# Sixteen swaps' worth of lessons on a DUF2442 nanobody

The surface this nanobody covers runs from a helical patch of aromatic side chains, edged by lysine and arginine, across to strands and loops dotted with aspartates. It belongs to a DUF2442 domain-containing protein from Treponema. All complexes here are models, so the structures and the binding outcomes are both computed, not measured.

Target sequence: MPNTVEYYISKGFDSKAASYFASGRRKPVNVVPQDSFRLIITFDNNEKRLLDMSSYIQKGNVYYILSDKSIFNRCYIDSDGSVCWDKDPNIDSEKDWSNKIDIGADNCYLESKALC

Starting nanobody: QVQLVESGGGLVQAGGSLRLSCAVSGRTSSISIAGWFRQAPGKEREFVATIFLSDDSTLYADSVKGRFTISRDTAKNMVFLQMNSLKIEDTALYYCAVSDFPGGPQDSLDLFADYWGQGTQVTVSS

The predicted pose of the binder on its target:
């Protein structure tokens, strides 16, 4: 049966990802930067979750530019539901797509923790 | 948003070769996996090949293993499918797809890929 945990397990998803896909994929609708490279993300089902970006922000990683707090704090959500940053705020990322850093909706959900 | 444009399809004789290209544009920094699928008339779409962009590890459908090679060019955001020793049964519309979710199974990219091309036709004649 599509849309069951058992279906996604049978397709090779691990239990966490299978539960997520079976319950329905989520898209961010709001993001608020916090101290220590954390984000509060509100999803399209009104769920609020905390994403800790510090494991992403390491030398040699595309996300390392976010170690600059002025860049990190300018996060936004694009039309695809990805959490995004512009490397240079004076460059139009629609004209120069290499200016854009993003993390997709599924990763935002699966790598975050419920905010209690 | 991410756009995918396939090219390189055409008519070729059995035993011949073609190289398909997929140009990926837009916000590509988080793309983690790319793949090729194909659909022949009257048949369900099937997995052909995938590549993880982090380490270039690949997976192929048994029907194409040893004949097809998936590859990519990181500087140009291009994904390729080199198809050698083509058979009549390789005739299909070939699609590329990408995902920014690295946690899904490599042979089931169609279940979590949100970005697909329109396809390029490959026709193998005798």
């Amino acid at each position: 049966m599509p849309n069951t945990v058992e279906y996604y397990i049978s397709k090779g998803f691990d239990s966490k990802a299978a539960s997520y896909f079976a319950s329905g994929r989520r898209k961010p609708v709001n993001v608020v930067p916090q101290d220590s490279f954390r984000l509060i993300i509100t999803f399209d089902n009104n769920e609020k979750r905390l994403l800790d970006m510090s494991s992403y922000i390491q030398k040699g990683n595309v996300y390392y530019i976010l170690s600059d707090k002025s860049i990190f704090n300018r996060c936004y959500i694009d039309s695809d539901g990805s959490v995004c940053w512009d490397k240079d705020p004076n460059i139009d990322s629609e004209k120069d797509w290499s200016n854009k850093i993003d993390i997709g909706a599924d990763n935002c959900y699966l790598e975050s923790k419920a905010l209690c | 948003q991410v756009q995918l444009v396939e090219s390189g399809g055409g008519l070729v004789q059995a035993g011949g070769s073609l190289r398909l290209s997929c140009a990926v544009s837009g916000r590509t920094s988080s793309i983690s996996i790319a793949g090729w699928f194909r659909q022949a008339p009257g048949k369900e779409r099937e997995f052909v090949a995938t590549i993880f962009l982090s380490d270039d590890s690949t997976l192929y459908a048994d029907s194409v293993k040893g004949r097809f090679t998936i590859s990519r060019d990181t500087a140009k955001n291009m994904v390729f499918l080199q198809m050698n020793s083509l058979k009549i049964e390789d005739t299909a519309l070939y699609y590329c797809a990408v995902s920014d979710f690295p946690g899904g199974p490599q042979d089931s990219l169609d279940l979590f890929a949100d970005y697909w091309g329109q396809g390029t036709q490959v026709t193998v004649s005798s």

Numbering is sequential along each chain, with no antibody scheme applied. Each round modifies the template, meaning the best design so far. Swaps are always in the binder, and target residues are labelled as such.

## Lysine in place of Arg27, tyrosine in place of Ser29, proline in place of Phe101, tryptophan in place of Tyr115

In CDR1, Arg27 pairs with target Asp78, and Ser29 hydrogen-bonds to target Lys100 and Asp102. In CDR3, Phe101 rests on target Phe21, Asp106 and Leu110, while Tyr115 bonds to target Asp80.

Predicted binding after these swaps is far weaker, so the starting design remains the template. No reliable pose emerges. Losing the ring at 101 is one plausible cause among several.

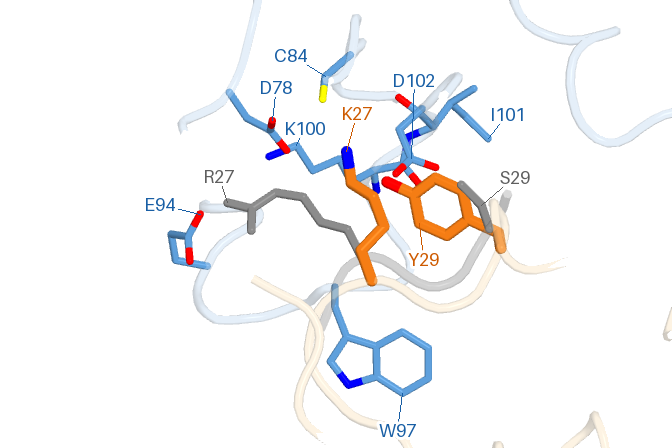
Lys27 and Tyr29 overlaid on the earlier pose near target Asp78, Lys100 and Asp102, with old side chains gray, new ones orange and target residues blue. In every panel, a dashed line is a polar contact in that particular model; the text goes by what most predictions agree on, which may be fewer bonds.

## Aspartate in place of Ser29, arginine in place of Ser30

Both serines hydrogen-bond to target Asp102. The variant's predicted affinity comes out behind the template's.

Arg30 forms a salt bridge with that aspartate, but Asp29 finds no lasting partner, and the serines' hydrogen bonds are gone. Small hydroxyls may fit this spot better than charges do.

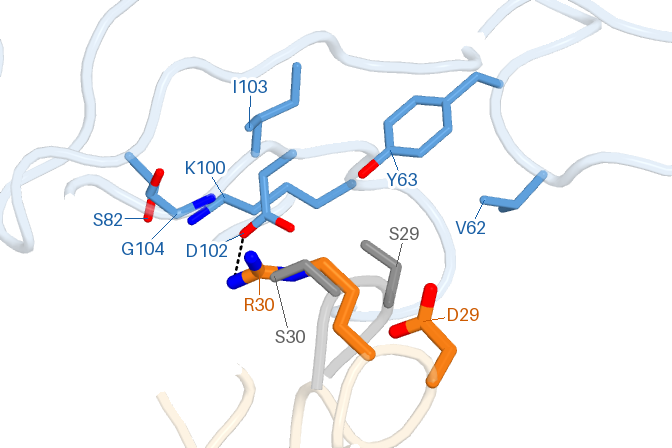
Asp29 and Arg30 near target Lys100 and Asp102.

## Tyrosine in place of Gly26, glutamate in place of Asp100, serine in place of Leu111, proline in place of Tyr115

Gly26 in CDR1 grazes target Trp97. In CDR3, Asp100 bonds through its backbone to target Asn107 but sits near the like-charged target Asp106. Leu111 leans on target Lys11 and Phe13, and Tyr115 holds target Asp80.

This binder is modelled to engage far less tightly than the template. Without a trustworthy pose, no single swap can be blamed.

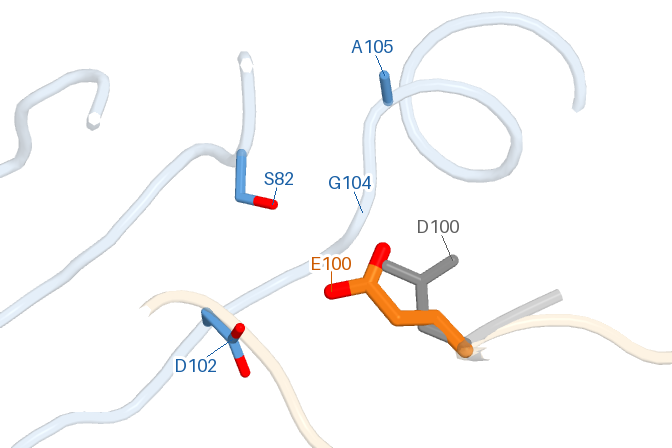
Glu100 overlaid on the earlier pose near target Ser82, Asp102 and Gly104.

## Proline in place of Gly26, asparagine in place of Asp100, arginine in place of Leu111

Gly26 again starts beside target Trp97, Asp100 at target Asn107, and Leu111 against target Lys11 and Phe13. Judged against the template, the trio confers greatly diminished predicted binding.

The complex is too uncertain to read. Arg111 might repel target Lys11, and proline could restrict CDR1's backbone.

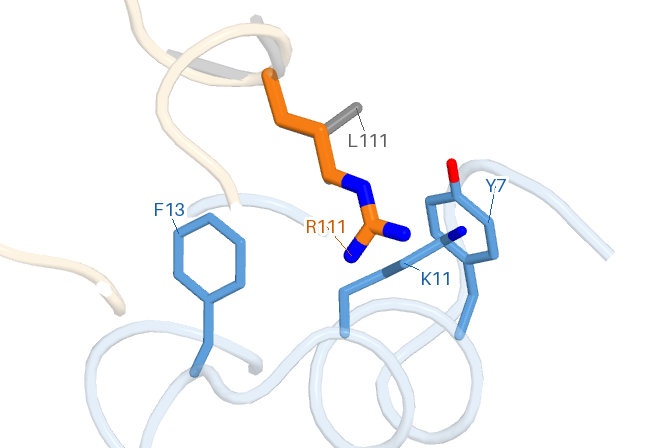
Arg111 overlaid on the earlier pose beside target Tyr7, Lys11 and Phe13.

## Methionine in place of Ala34, tyrosine in place of Phe101, arginine in place of Pro102

Ala34 in CDR1 has no regular target contact, Phe101 lies on target Phe21, Asp106 and Leu110, and Pro102 only brushes target Asn107. For this set, predicted binding is higher, and all three swaps enter the template.

Tyr101 keeps the same partners, and Met34 stays off the interface. Arg102 packs against target Asn107, bonds to it through the backbone and forms a salt bridge with target Glu111. Those additions are the likeliest explanation, though the swap is not tested alone.

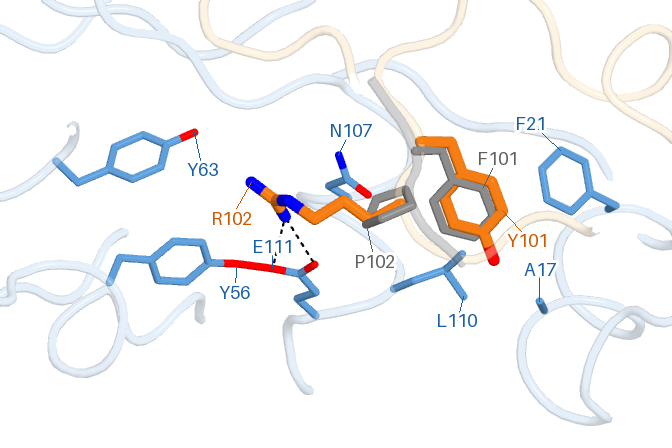
Tyr101 and Arg102 with target Phe21, Asn107, Leu110 and Glu111.

## Glutamate in place of Ser30, threonine in place of Leu111, lysine in place of Tyr115

Ser30 bonds to target Asp102, Leu111 touches target Tyr7, Lys11 and Phe13, and Tyr115 bonds to target Asp80. Computed binding after the swaps is weaker, and the template stands.

Thr111 keeps leucine's neighbours, but Lys115 loses hold of the target. Glu30 trades hydrogen bonds for a negative charge beside target Asp102, probably a poor exchange.

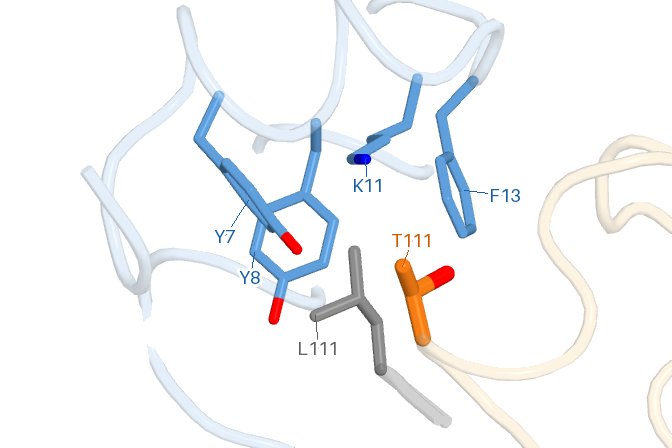
Thr111 among target Tyr7, Tyr8, Lys11 and Phe13.

## Arginine in place of Tyr101, histidine in place of Arg102, threonine in place of Ser108

Tyr101 covers target Phe21 and Leu110, Arg102 pairs with target Glu111, and Ser108 in CDR3 skims target Lys11 and Phe13. The variant's expected affinity falls far behind the template's.

No dependable pose results. Giving up both a packing ring and a salt bridge could account for that.

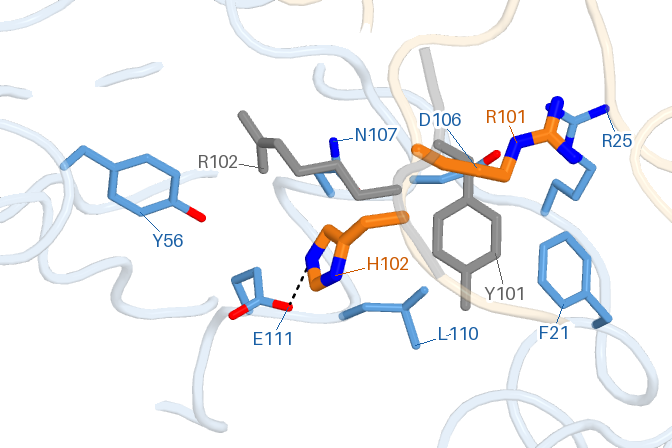
Arg101 and His102 with target Phe21, Asn107 and Glu111.

## Leucine in place of Ser108, alanine in place of Phe112

Ser108 hardly meets target Lys11 and Phe13, whereas Phe112 in CDR3 packs against target Phe13 and Phe21 and bonds through its backbone to target Arg25. The binder bearing this pair is predicted to engage much less tightly than the template.

Its placement is uncertain. Alanine presumably cannot fill the space against the target's two rings, though Leu108 may contribute.

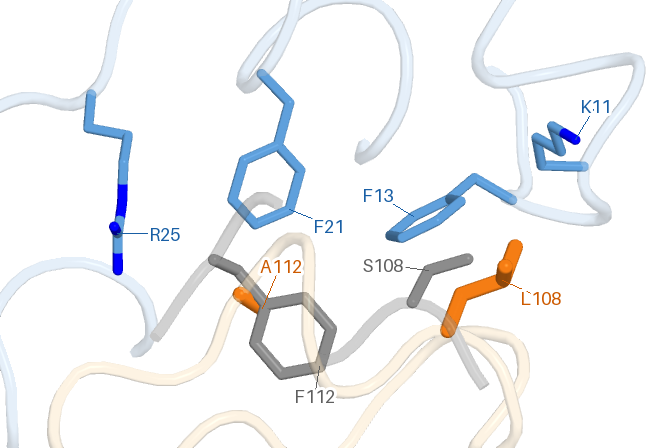
Leu108 and Ala112 with target Lys11, Phe13, Phe21 and Arg25.

## Arginine in place of Gly26, serine in place of Asp100, arginine in place of Tyr101, lysine in place of Pro105

Gly26 grazes target Trp97, Asp100 bonds to target Asn107, and Tyr101 covers target Phe21 and Leu110. Pro105 in CDR3 nestles against target Lys11, Gly12 and Phe13.

Relative to the template, these swaps sharply diminish modelled binding. There is no credible pose, but two new charges replace side chains that packed against largely nonpolar surface, which seems unfavorable.

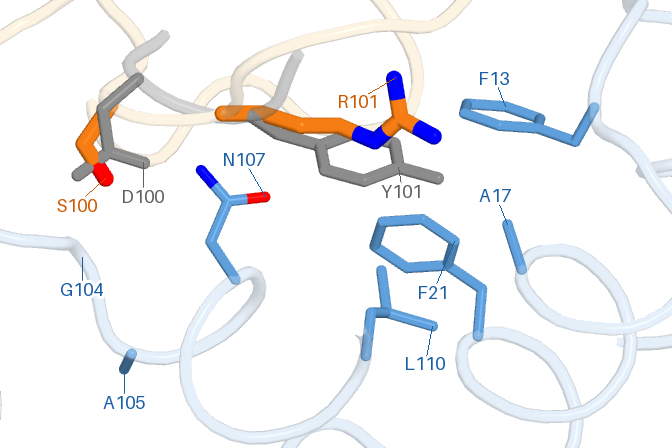
Ser100 and Arg101 with target Phe21, Asn107 and Leu110.

## Histidine in place of Ser29, arginine in place of Asp100

Ser29 bonds to target Asp102, and Asp100 holds target Asn107 while lying near target Asp106. For this pair, predicted binding is higher, and both swaps join the template.

His29 packs against target Val62. Arg100 keeps the backbone bond, adds a hydrogen bond to target Ser82 and lies along target Gly104. Binder Arg102 also gains target Tyr56, and binder Ala113 bonds to target Arg25. A long, positive side chain at 100 plausibly suits these acidic surroundings, although His29 may share the credit.

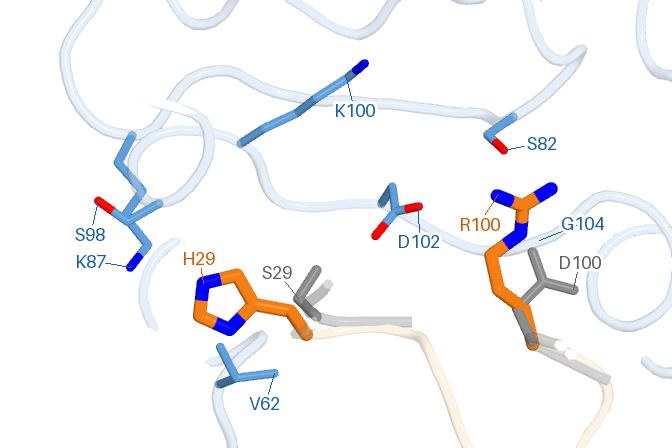
His29 and Arg100 with target Val62, Ser82, Asp102 and Gly104.

## Valine in place of Leu111, isoleucine in place of Phe112

Leu111 now touches target Tyr7, Tyr8, Lys11 and Phe13, while Phe112 sits on target Phe13 and Phe21. Predicted binding after the swaps is far weaker than the template's.

Val111 retains only target Tyr8, and Ile112 keeps the old partners. Lost reach at 111 probably matters, and isoleucine may be a poor substitute for a flat ring.

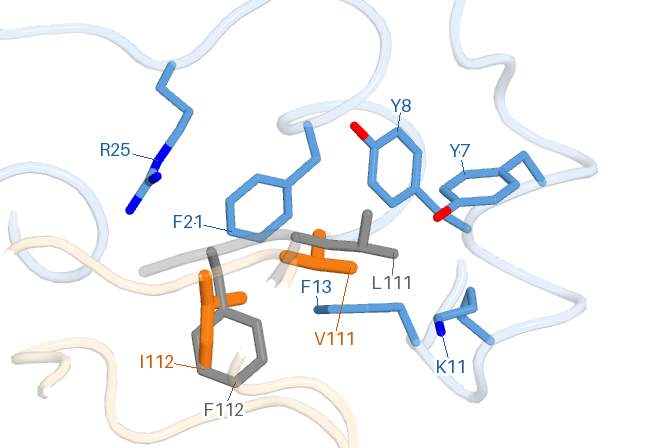
Val111 and Ile112 with target Tyr8, Phe13 and Phe21.

## Glycine in place of Arg100, histidine in place of Tyr101, glutamate in place of Gly104, methionine in place of Asp107

Arg100 engages target Ser82, Gly104 and Asn107, and Tyr101 covers target Phe21 and Leu110. Further along CDR3, binder Gly104 and Asp107 lightly touch target Phe13 and Lys11, respectively.

The variant's computed affinity lands far behind the template's. No pose is convincing, perhaps because two neighbouring anchors shrink at once.

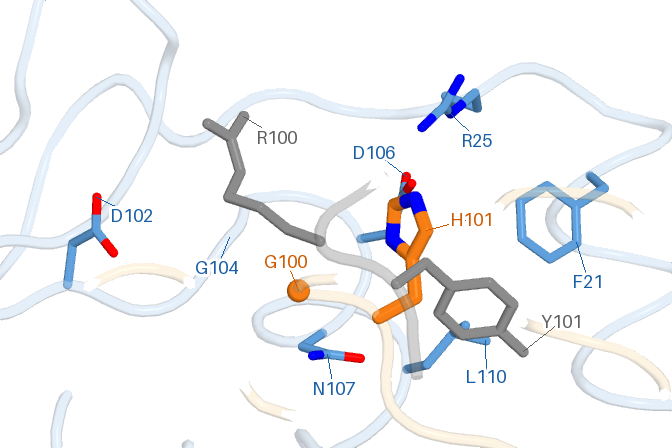
Gly100 and His101 with target Phe21, Asp102 and Asn107.

## Lysine in place of Arg27, tryptophan in place of Tyr101, lysine in place of Tyr115

Arg27 forms salt bridges with target Asp78, Asp80 and Asp102. Tyr101 lies on target Phe21, Asp106 and Leu110, and Tyr115 bonds to target Asp80. This binder is expected to engage about as tightly as the template, which is retained.

Lys27 keeps the first two bridges, and Trp101 extends to target Phe13 and Ala17. Lys115 disengages, while binder Arg100 and Arg102 each lose a hydrogen bond. Gains and losses may cancel.

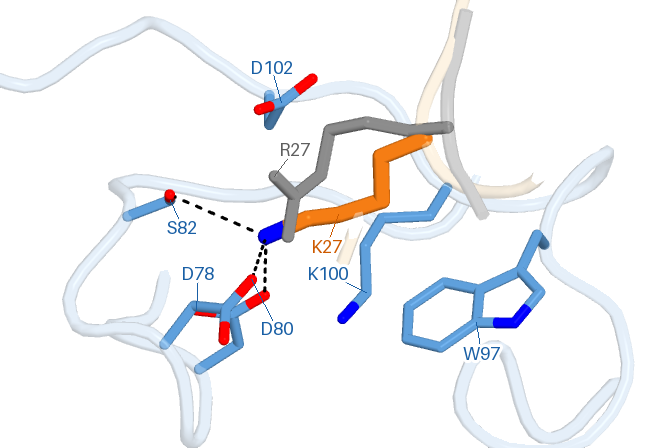
Lys27 with target Asp78, Asp80, Ser82 and Trp97.

## Lysine in place of Ser30, arginine in place of Tyr115

Ser30 hydrogen-bonds to target Asp102, and Tyr115 to target Asp80. Judged against the template, the pair confers diminished predicted binding.

Both new residues form salt bridges with those aspartates. However, Arg115 approaches the like-charged target Lys27, binder His29 leaves target Val62, and binder Arg100 loses target Gly104 and Asn107. The bridges apparently cost too much nearby.

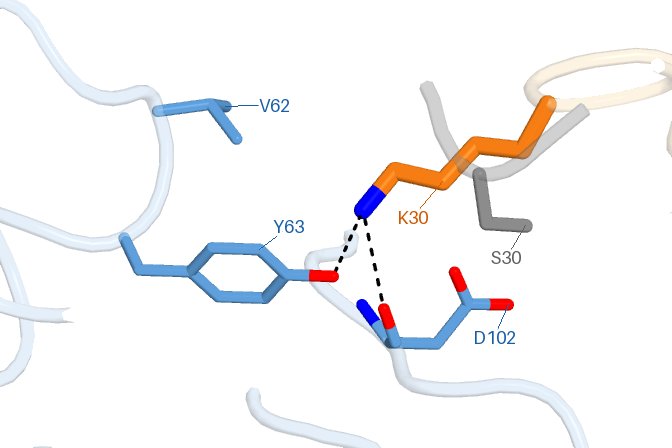
Lys30 near target Val62, Tyr63 and Asp102.

## Leucine in place of Ala113, proline in place of Asp114

Both CDR3 residues hold target Arg25, Ala113 through its backbone and Asp114 through a salt bridge, despite nearby target Asp106. For these swaps, modelled binding is far lower than the template's.

The pose is unresolved. Proline removes the bridging charge and may also distort the adjoining backbone.

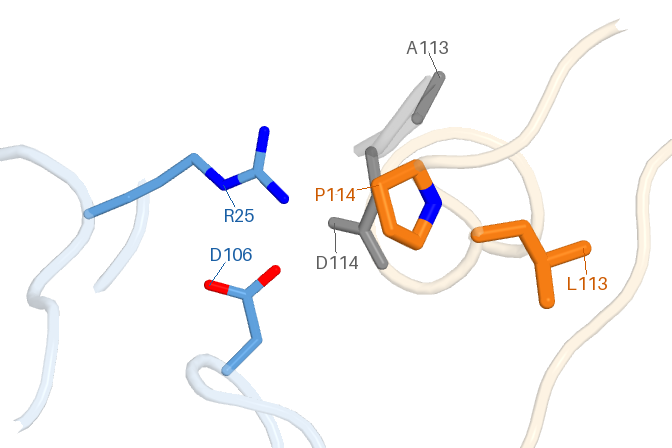
Leu113 and Pro114 with target Arg25 and Asp106.

## Valine in place of Arg27, tryptophan in place of Leu53, glycine in place of Asp56, aspartate in place of Leu111

Arg27 pairs with target Asp78, Asp80 and Asp102 but lies near target Lys100. Leu53 and Asp56 in CDR2 make no lasting target contact, and Leu111 packs against target Tyr7, Tyr8, Lys11 and Phe13. Predicted binding after the swaps is stronger, and all four are kept.

Asp111 preserves the aromatic packing, hydrogen-bonds to target Tyr7 and forms a salt bridge with target Lys11. Val27 gives up the bridges but also the like-charge contact. Nearby, binder Gln1, Ser25 and His29 gain target Glu94, Trp97 and Ser98, respectively. CDR2 stays uninvolved. Asp111's polar fit and the resettled CDR1 could both help.

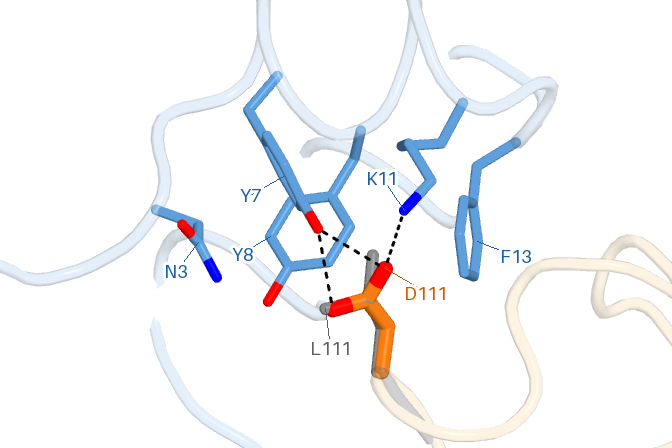
Asp111 with target Tyr7, Tyr8, Lys11 and Phe13.

## What this target wants from a binder

The last variant is the best overall, with a confidently modelled interface and far stronger predicted binding than the start.

Final nanobody: QVQLVESGGGLVQAGGSLRLSCAVSGVTHSISIMGWFRQAPGKEREFVATIFWSDGSTLYADSVKGRFTISRDTAKNMVFLQMNSLKIEDTALYYCAVSRYRGGPQDSLDDFADYWGQGTQVTVSS

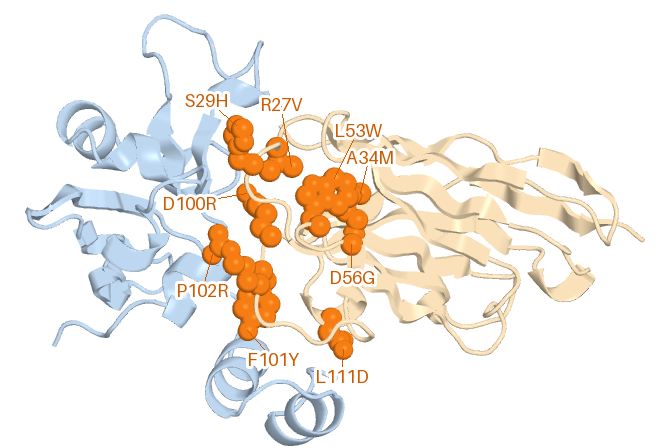
The final complex, with the target pale blue, the binder pale orange and side chains that differ from the start as orange spheres.

Every round combines swaps, so individual preferences are inferences. The predictions favor CDR3 carrying most of the interface, with a large aromatic at 101 over target Phe21 and Leu110, and phenylalanine at 112 against target Phe13 and Phe21. They favor arginines at 100 and 102, which in the final model pair with target Asp102 and Glu111. Aspartates suit 111 and 114, opposite target Lys11 and Arg25.

Around that core, they favor His29 against target Val62, a small Ser30 bonding to target Asp102, Pro105 on target Gly12 and Phe13, and Tyr115 at target Asp80. Position 27 need not be charged.

The models argue against charges at 30, replacing the large ring at 101, shrinking 112, proline at 114, and salt bridges that displace neighbouring contacts.